# A nanobody at the surface of an EthD domain

The starting design was a 113-residue nanobody, modelled with its CDR2 against a helical face of an EthD domain-containing protein from Pleosporales. Its CDR1 and CDR3 met a neighbouring, largely hydrophobic patch.

Target sequence (possibly one domain of the protein): MTTTPAKPGVIVTVLYKRTPNLHFNLSYYLSHHFPLAKKLWEPHGMTDGYMVVPKPDSEFAYTVTMHWKDIQAWEEATGDQEEMAELTGDVKNFTNEMPVFVVGNVVS

Starting nanobody: DVQLQASGGGSVQAGGSLRLSCVASQNLSNFFSVGWYRQVPGSQRERVALIFVTSKSYAGSVEGRFTISRDNAKNSIYLQMNNLKPEDSAVYYCRAEGLGPYWGQGTQVTVSS

Predicted structure:
Amino acid sequence: MTTTPAKPGVIVTVLYKRTPNLHFNLSYYLSHHFPLAKKLWEPHGMTDGYMVVPKPDSEFAYTVTMHWKDIQAWEEATGDQEEMAELTGDVKNFTNEMPVFVVGNVVS
Amino acid sequence: DVQLQASGGGSVQAGGSLRLSCVASQNLSNFFSVGWYRQVPGSQRERVALIFVTSKSYAGSVEGRFTISRDNAKNSIYLQMNNLKPEDSAVYYCRAEGLGPYWGQGTQVTVSS
Repeated sequence: MTTTPAKPGVIVTVLYKRTPNLHFNLSYYLSHHFPLAKKLWEPHGMTDGYMVVPKPDSEFAYTVTMHWKDIQAWEEATGDQEEMAELTGDVKNFTNEMPVFVVGNVVS
Repeated sequence: DVQLQASGGGSVQAGGSLRLSCVASQNLSNFFSVGWYRQVPGSQRERVALIFVTSKSYAGSVEGRFTISRDNAKNSIYLQMNNLKPEDSAVYYCRAEGLGPYWGQGTQVTVSS
């Protein structure tokens, strides 16, 4: 018997560009930031998250793909001012590169 | 270096409206959040309205009366303030948060009875 996770309504992709002076502490991200994001966002409806290291020729050094139940779940999570301040305030602890967020409805 | 230029303040009677604008020197996608704070003399700056990535949030005292928006093509953030009350009188500051905070110069809003 196979089980299939529910199809997400929204996928959020976080992109860290490969720049000449990039500092990115992956160990800190995996041990602190990612668990923090899961702790704060899973109760609002984040269903999966994947930290990805693209191939070396990619313009992105790291990406994170997050599955969300729907747009309301994403908006509820990112509308919590205290939680978002905690998450965004932690970014300087692992990188000097601002991420880009791509938020999209799943259409297939 | 990030520069934020706020404008649109002024004097208005209670019940009136004002629209604040803030122009950033960089693409707004370079920030986790953008928004507005306000301050009366002798008090700390208080949050008024923020956009975190795609989501808007408001202080309870302004919800339903103020609307924050952004125009990425113009690198601009706006605050539409409707049904203004004397307690809304303050210096309003725009703020962008990347890896650290950036503040605009304030713009005075004065609401008379």

Numbering runs sequentially along each chain, without an antibody scheme. In CDR2, the binder's Thr54, Ser55 and Ser57 hydrogen-bonded to the target's Trp74, Thr78 and Gln81, respectively, while its Phe52 rested on target Gln81 and Met84. The framework's Arg47 also bonded to that glutamine. Binder Phe32 covered the target's Thr88, Val91, Met98, Pro99 and Phe101, with binder Leu99 alongside.

All structures were computed, and each effect came from comparing predicted interfaces, with nothing measured. Every mutant was built on the incumbent, the best design up to that point, and judged against it. Substitutions always refer to the binder.

## CDR2 and the helical face

p.Ser55Thr with p.Tyr58Trp: a better predicted binder. Thr55 kept the serine's hydrogen bond and packing with target Thr78 and also leaned on target Glu75, as might be expected from adding a methyl while preserving a hydroxyl. Tyr58 had only grazed target Gln81, and Trp58 found no stable partner. Position 55 looked the likelier contributor, though this mutant could not separate the two. Both were carried forward.

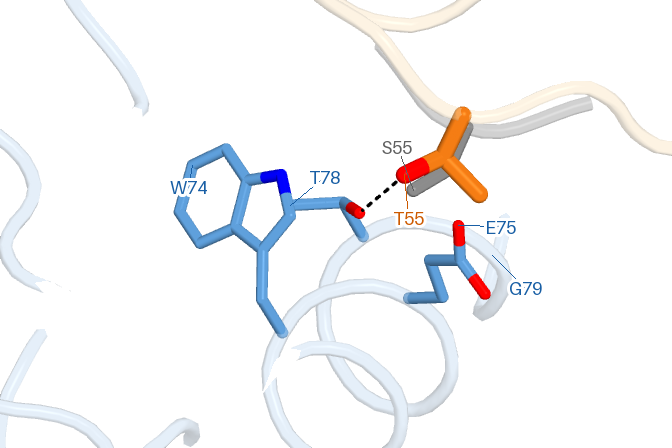
p.Ser55Thr near Glu75 and Thr78, with the old side chain gray, the new one orange and target residues blue. Dashes in these pictures mark polar contacts in a single prediction; the text counts only contacts that most of the models share.

For p.Phe52Trp with p.Thr55Asp, predicted affinity was flagged as sharply down. The model could no longer place the nanobody reliably, so there were no new contacts to read. Tryptophan may have been too bulky beside target Met84, or aspartate may have been repelled by target Glu75.

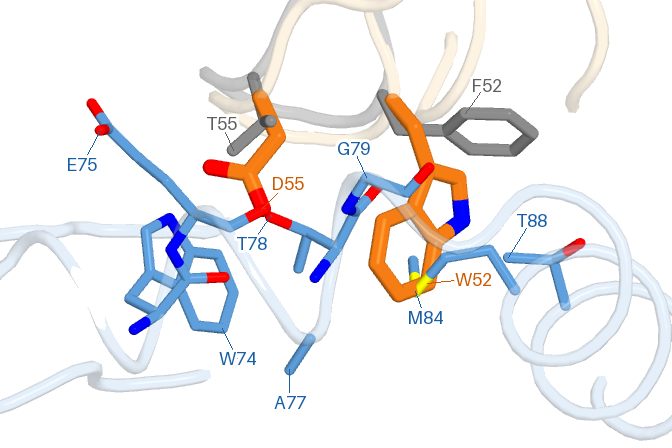
p.Phe52Trp and p.Thr55Asp laid onto the earlier pose, near target Glu75, Thr78 and Met84.

Binding was evaluated for the reversion p.Thr55Ser, which was predicted to hurt it. Serine still touched target Glu75 and Thr78, kept the bond to Thr78 and even added one to the Glu75 backbone. Because Trp58 stayed, this isolated a benefit of threonine, perhaps a snugger fit from its methyl. An extra hydrogen bond did not guarantee a better design.

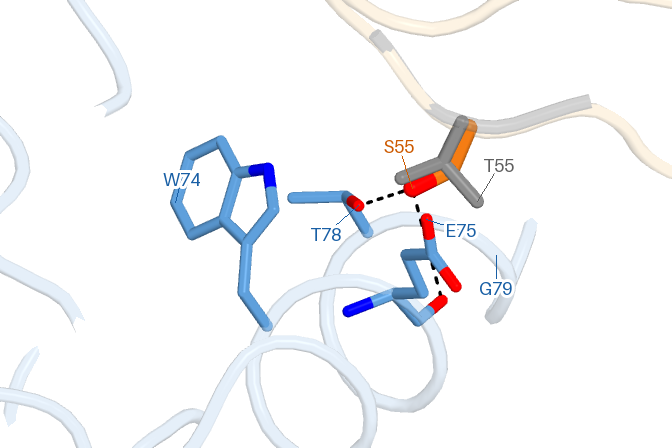
p.Thr55Ser beside target Trp74, Glu75, Thr78 and Gly79.

p.Phe52Ser with p.Thr55Lys: a far worse binder in the model. No dependable pose emerged. Serine removed the ring that had lain on target Gln81 and Met84, and lysine put a long, charged chain in place of a compact hydroxyl. Either could have been responsible.

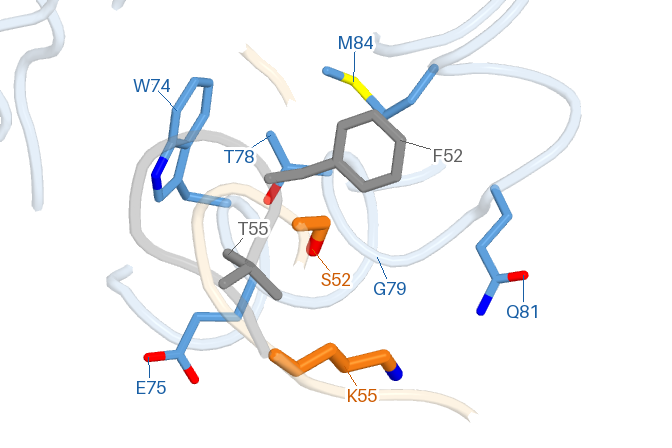
p.Thr55Lys and p.Phe52Ser near target Glu75, Thr78, Gln81 and Met84.

## CDR3 and the flanks of CDR2

The p.Gly98Gln mutant was marked down in predicted affinity. The glycine had scarcely reached target Met98, whereas glutamine settled against it. Elsewhere, binder Arg47 lost its bond to target Gln81. Glycine permits backbone shapes that other residues resist, so the new contact may have come at a cost to the loop.

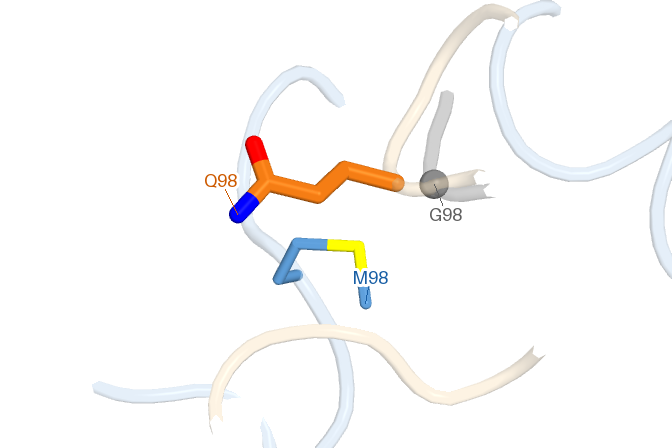
p.Gly98Gln next to target Met98.

Binding was assessed for p.Leu50Thr, p.Ser57Thr and p.Pro101Glu together, which were predicted to help. Thr57 preserved the hydrogen bond to target Gln81 and added packing on target Gly79, whose lack of a side chain leaves room for a methyl. Thr50 largely withdrew from Gln81, and binder position 101 made no steady contact before or after.

The surroundings shifted too. Binder Phe52 left target Gln81 and gained Thr78, binder Glu97 bonded to target Thr88, and the Arg47 bond disappeared. No single substitution could be credited, and all three entered the incumbent.

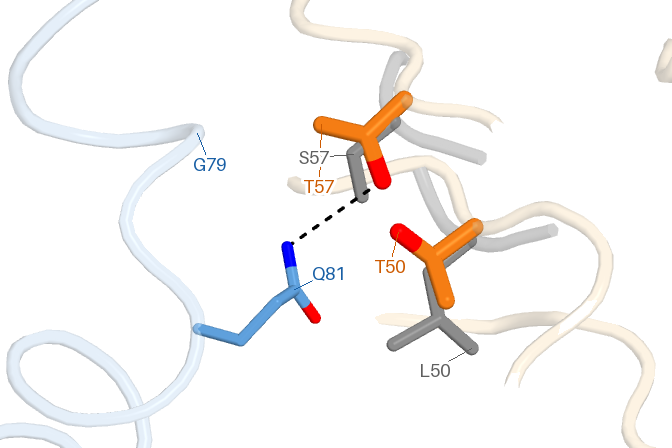
p.Ser57Thr and p.Leu50Thr near target Gly79 and Gln81.

p.Thr54Met: a weaker predicted binder. Threonine had hydrogen-bonded to target Trp74 and touched Val103 on a target strand. Methionine, longer and without a hydroxyl, held neither, and binder Phe52 slipped off target Thr78. This site appeared to suit a short polar group better than added hydrophobic bulk.

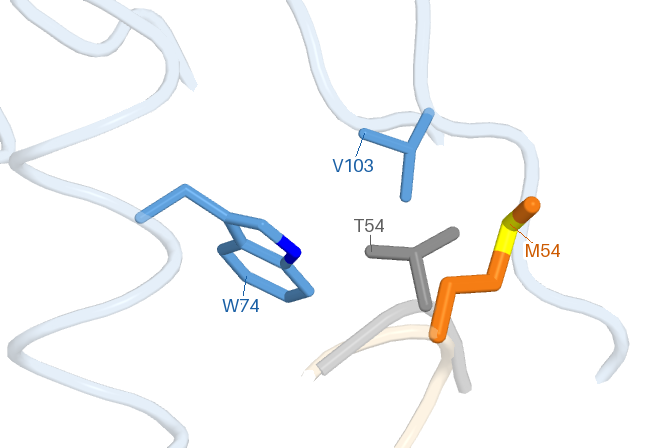
p.Thr54Met beside target Trp74 and Val103.

## Around Phe52 and Thr54

Predicted affinity fell steeply for the mutant carrying p.Phe52Tyr, p.Thr54Ile and p.Leu99Ile. Tyr52 bonded to the backbone of target Ala85 but gave up the phenylalanine's contacts with Trp74 and Thr78. Ile54 met target Phe101 and could not bond to Trp74, while Ile99 traded target Val91 for Lys92. Binder Phe32 and Val53 both left target Phe101. The pattern suggested a shifted interface whose new contacts did not repay the losses.

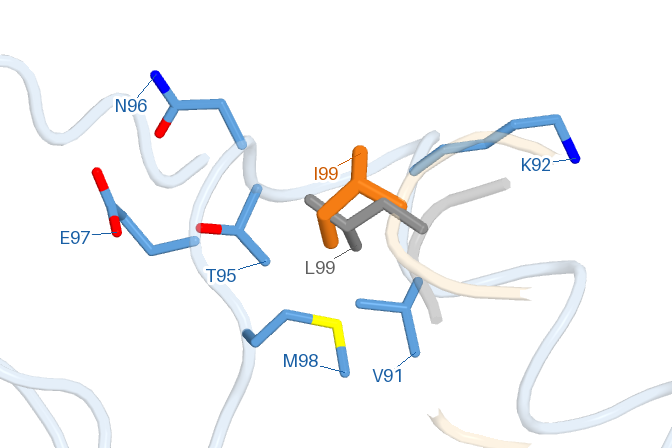
p.Leu99Ile among target Val91, Lys92, Asn96, Glu97 and Met98.

Binding was examined for p.Thr54Val, p.Thr55His and p.Glu97Asn, which were predicted to harm it greatly. Valine has threonine's shape without its hydroxyl, and the bond to target Trp74 vanished. His55 exchanged target Glu75 and Thr78 for Gly79, which binder Thr57 no longer touched. Asn97 lost the bond to target Thr88. With so many polar links removed together, the cost of each was unclear.

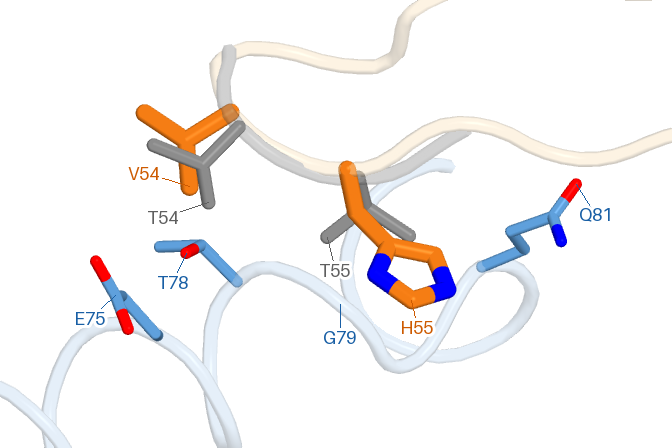
p.Thr55His and p.Thr54Val near target Glu75, Thr78 and Gly79, with the old binder laid onto the new pose.

p.Phe52Tyr with p.Thr57Glu: a much poorer binder by prediction. The tyrosine bonded to the backbone of target Gln81 and Ala85, again leaving Trp74 and Thr78. Glu57 kept neither of the threonine's partners, target Gly79 and Gln81, and binder Thr54 lost its bond to Trp74. The tyrosine hydroxyl may have drawn the ring out of position, although the glutamate could also explain the decline.

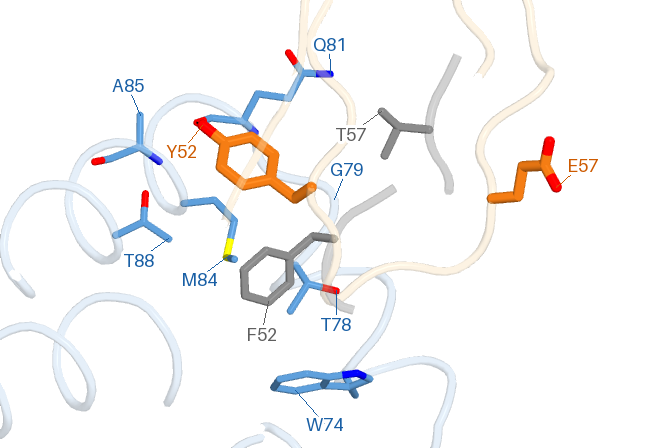
p.Phe52Tyr and p.Thr57Glu among target Trp74, Thr78, Gly79, Gln81 and Ala85.

## The Met98 patch and the adjoining helical face

For p.Asn30Ser with p.Glu97Asp, the affinity prediction was essentially flat, and the incumbent stayed. Binder position 30 only brushed target Met98 with either side chain. The shorter Asp97 lost the hydrogen bond to target Thr88, which suggested that this bond was dispensable.

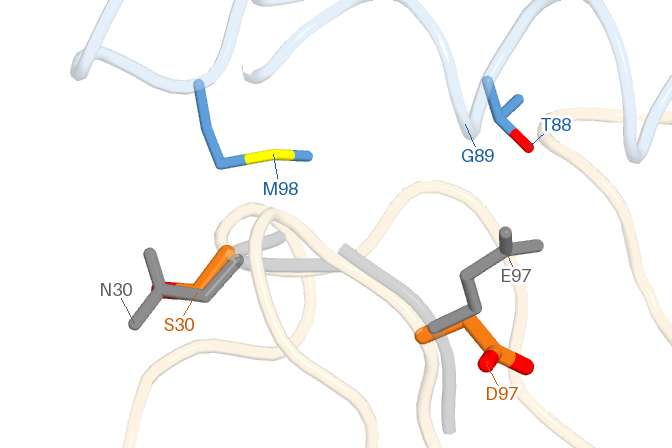
p.Glu97Asp and p.Asn30Ser near target Thr88, Gly89 and Met98.

Binding was evaluated for p.Phe31Asp, p.Phe32Trp and p.Phe52Tyr, a combination predicted to damage it severely. The model found no convincing placement. Phe31 had been marginal to the interface, but Phe32 and Phe52 had both packed broadly on the target. Altering both rings while adding a charge left the cause unresolved.

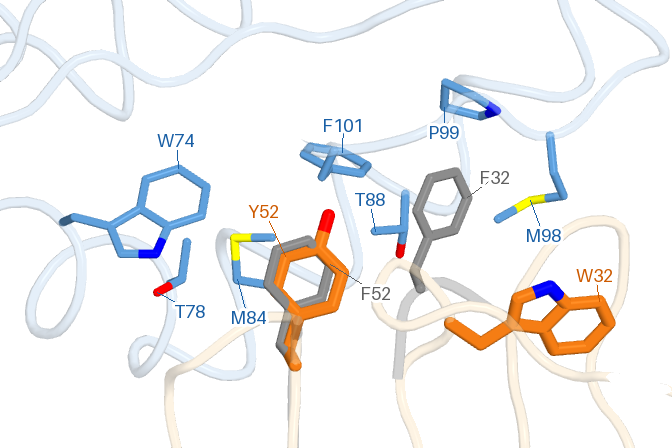
p.Phe52Tyr and p.Phe32Trp laid onto the earlier pose, near target Trp74, Met84, Thr88, Met98 and Phe101.

p.Gly98Leu: a worse predicted binder. Leucine rested on target Met98, which glycine had barely reached, yet this seemingly good hydrophobic match did not pay. Since polar glutamine had also fared worse, the loop probably needed glycine's small size or backbone freedom.

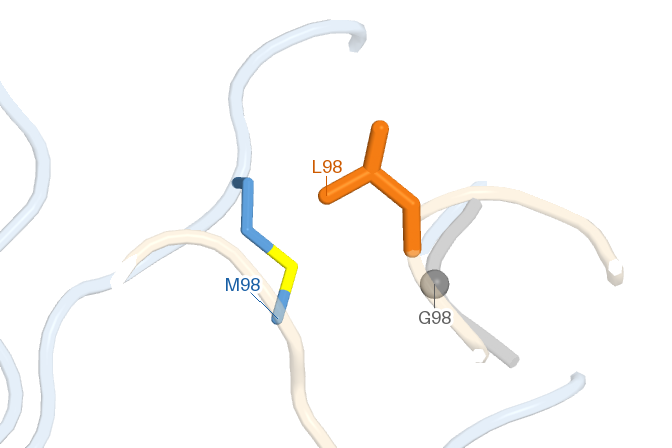
p.Gly98Leu against target Met98.

Predicted affinity went down for p.Thr55Ser, now made on the updated incumbent. Serine held on to target Thr78 but lost the packing on Glu75, and a new bond from binder Thr50 to target Gln81 did not compensate. Threonine had thus been favored in two backgrounds, consistent with a useful role for its methyl.

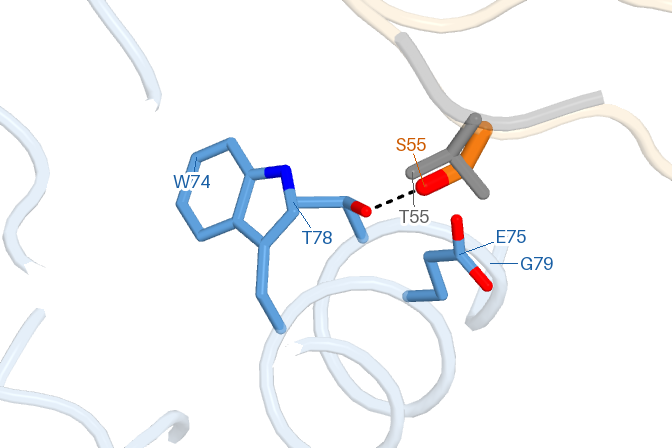
p.Thr55Ser near target Glu75 and Thr78.

Binding was assessed for p.Phe32Trp alone, which was predicted to improve it. Tryptophan retained target Thr88, Val91, Met98 and Pro99 but lost Phe101, and binder Glu97 let go of Thr88. The contacts did not explain the gain, though the broader ring may have covered the patch more fully. The substitution joined the incumbent, showing that membership in a poor combination need not condemn a change.

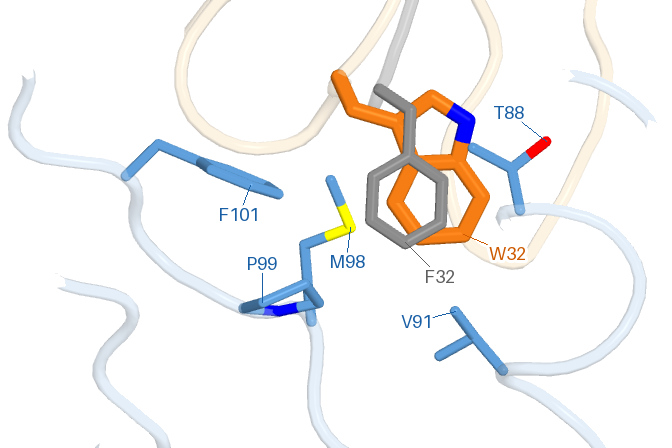
p.Phe32Trp among target Thr88, Val91, Met98, Pro99 and Phe101.

p.Ser29Val, p.Asn30Arg and p.Leu99Asn: a weaker binder in the model. Val29 and Arg30 made little or no contact. Leu99 had lain along target Val91, Asn96, Glu97 and Met98; asparagine kept Val91 and bonded to the backbone of target Lys92, Thr95 and Glu97. Binder Phe31 took over Met98 from Trp32. Polar bonds must compete with water and may have been a poor exchange for leucine's packing, though the substitutions were not separated.

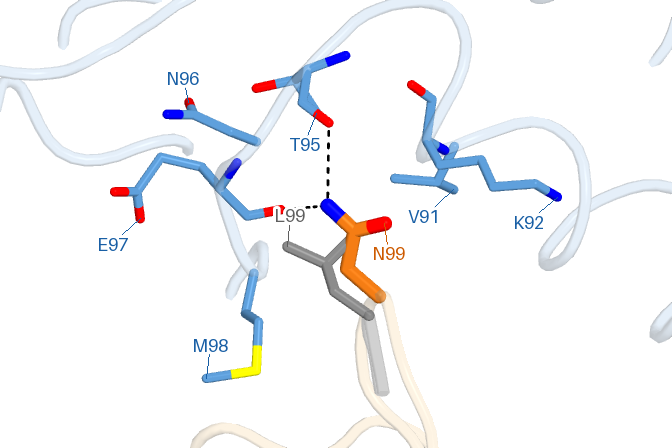
p.Leu99Asn beside target Val91, Lys92, Thr95, Glu97 and Met98.

The mutant with p.Trp32Ile and p.Phe52Thr was flagged lower in predicted affinity. Ile32 reached target Phe101 but abandoned Val91 and Pro99. Thr52 kept only target Met84, losing Trp74, Thr78 and Thr88. The smaller side chains apparently could not span the surfaces that the rings had covered.

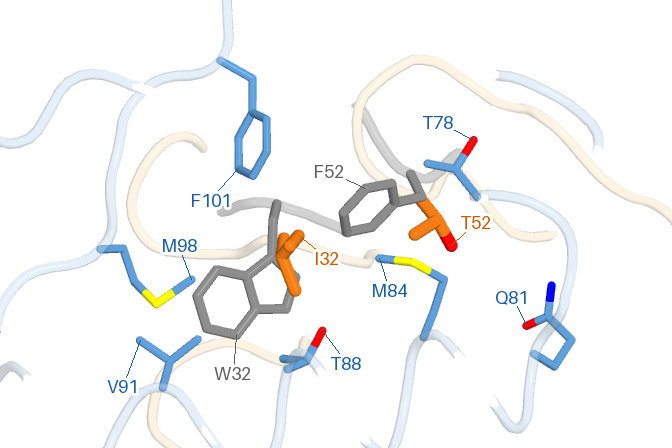
p.Trp32Ile and p.Phe52Thr near target Thr78, Met84, Thr88, Val91 and Met98.

Binding was examined for p.Trp32Gln, p.Phe52Ile and p.Thr55Leu, which were predicted to weaken it drastically. The pose became too uncertain to interpret. Both rings were gone, along with the hydroxyl that had bonded to target Thr78, and their combined loss plausibly left too little to hold the nanobody in place.

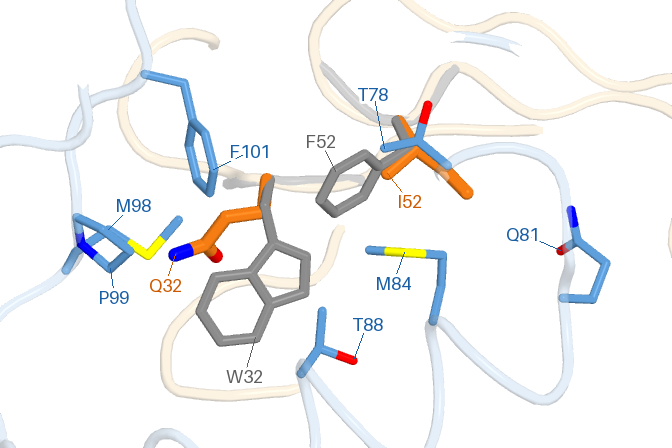
p.Trp32Gln and p.Phe52Ile laid onto the earlier pose, near target Met84, Thr88, Met98 and Pro99.

## The interface as a whole

The best design overall carried p.Phe32Trp, p.Leu50Thr, p.Ser55Thr, p.Ser57Thr, p.Tyr58Trp and p.Pro101Glu. It was predicted to bind far better than the start, with a confidently modelled interface.

Final nanobody: DVQLQASGGGSVQAGGSLRLSCVASQNLSNFWSVGWYRQVPGSQRERVATIFVTTKTWAGSVEGRFTISRDNAKNSIYLQMNNLKPEDSAVYYCRAEGLGEYWGQGTQVTVSS

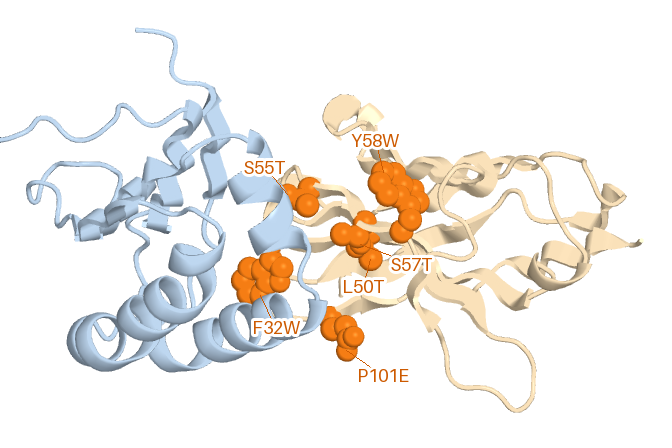
The final complex, with the target pale blue, the binder pale orange and side chains that differ from the start as orange spheres.

The predictions favored two aromatic anchors on the binder: Trp32 over target Thr88, Val91, Met98 and Pro99, and Phe52 against target Trp74, Thr78, Met84 and Thr88. Every mutant that replaced Phe52 fared worse, although each also carried other changes. Binder Val53 and Leu99 extended the hydrophobic coverage to target Phe101 and the loop around Met98, respectively.

Along the helical face, the predictions favored compact hydroxyl side chains, with binder Thr54, Thr55 and Thr57 bonding to target Trp74, Thr78 and Gln81, respectively. They argued against trading these threonines for bulky, charged or purely hydrophobic residues, and against enlarging binder Gly98. New hydrogen bonds alone were a poor guide, and the preferred design paired broad rings on the target's nonpolar surfaces with short threonines at its polar groups.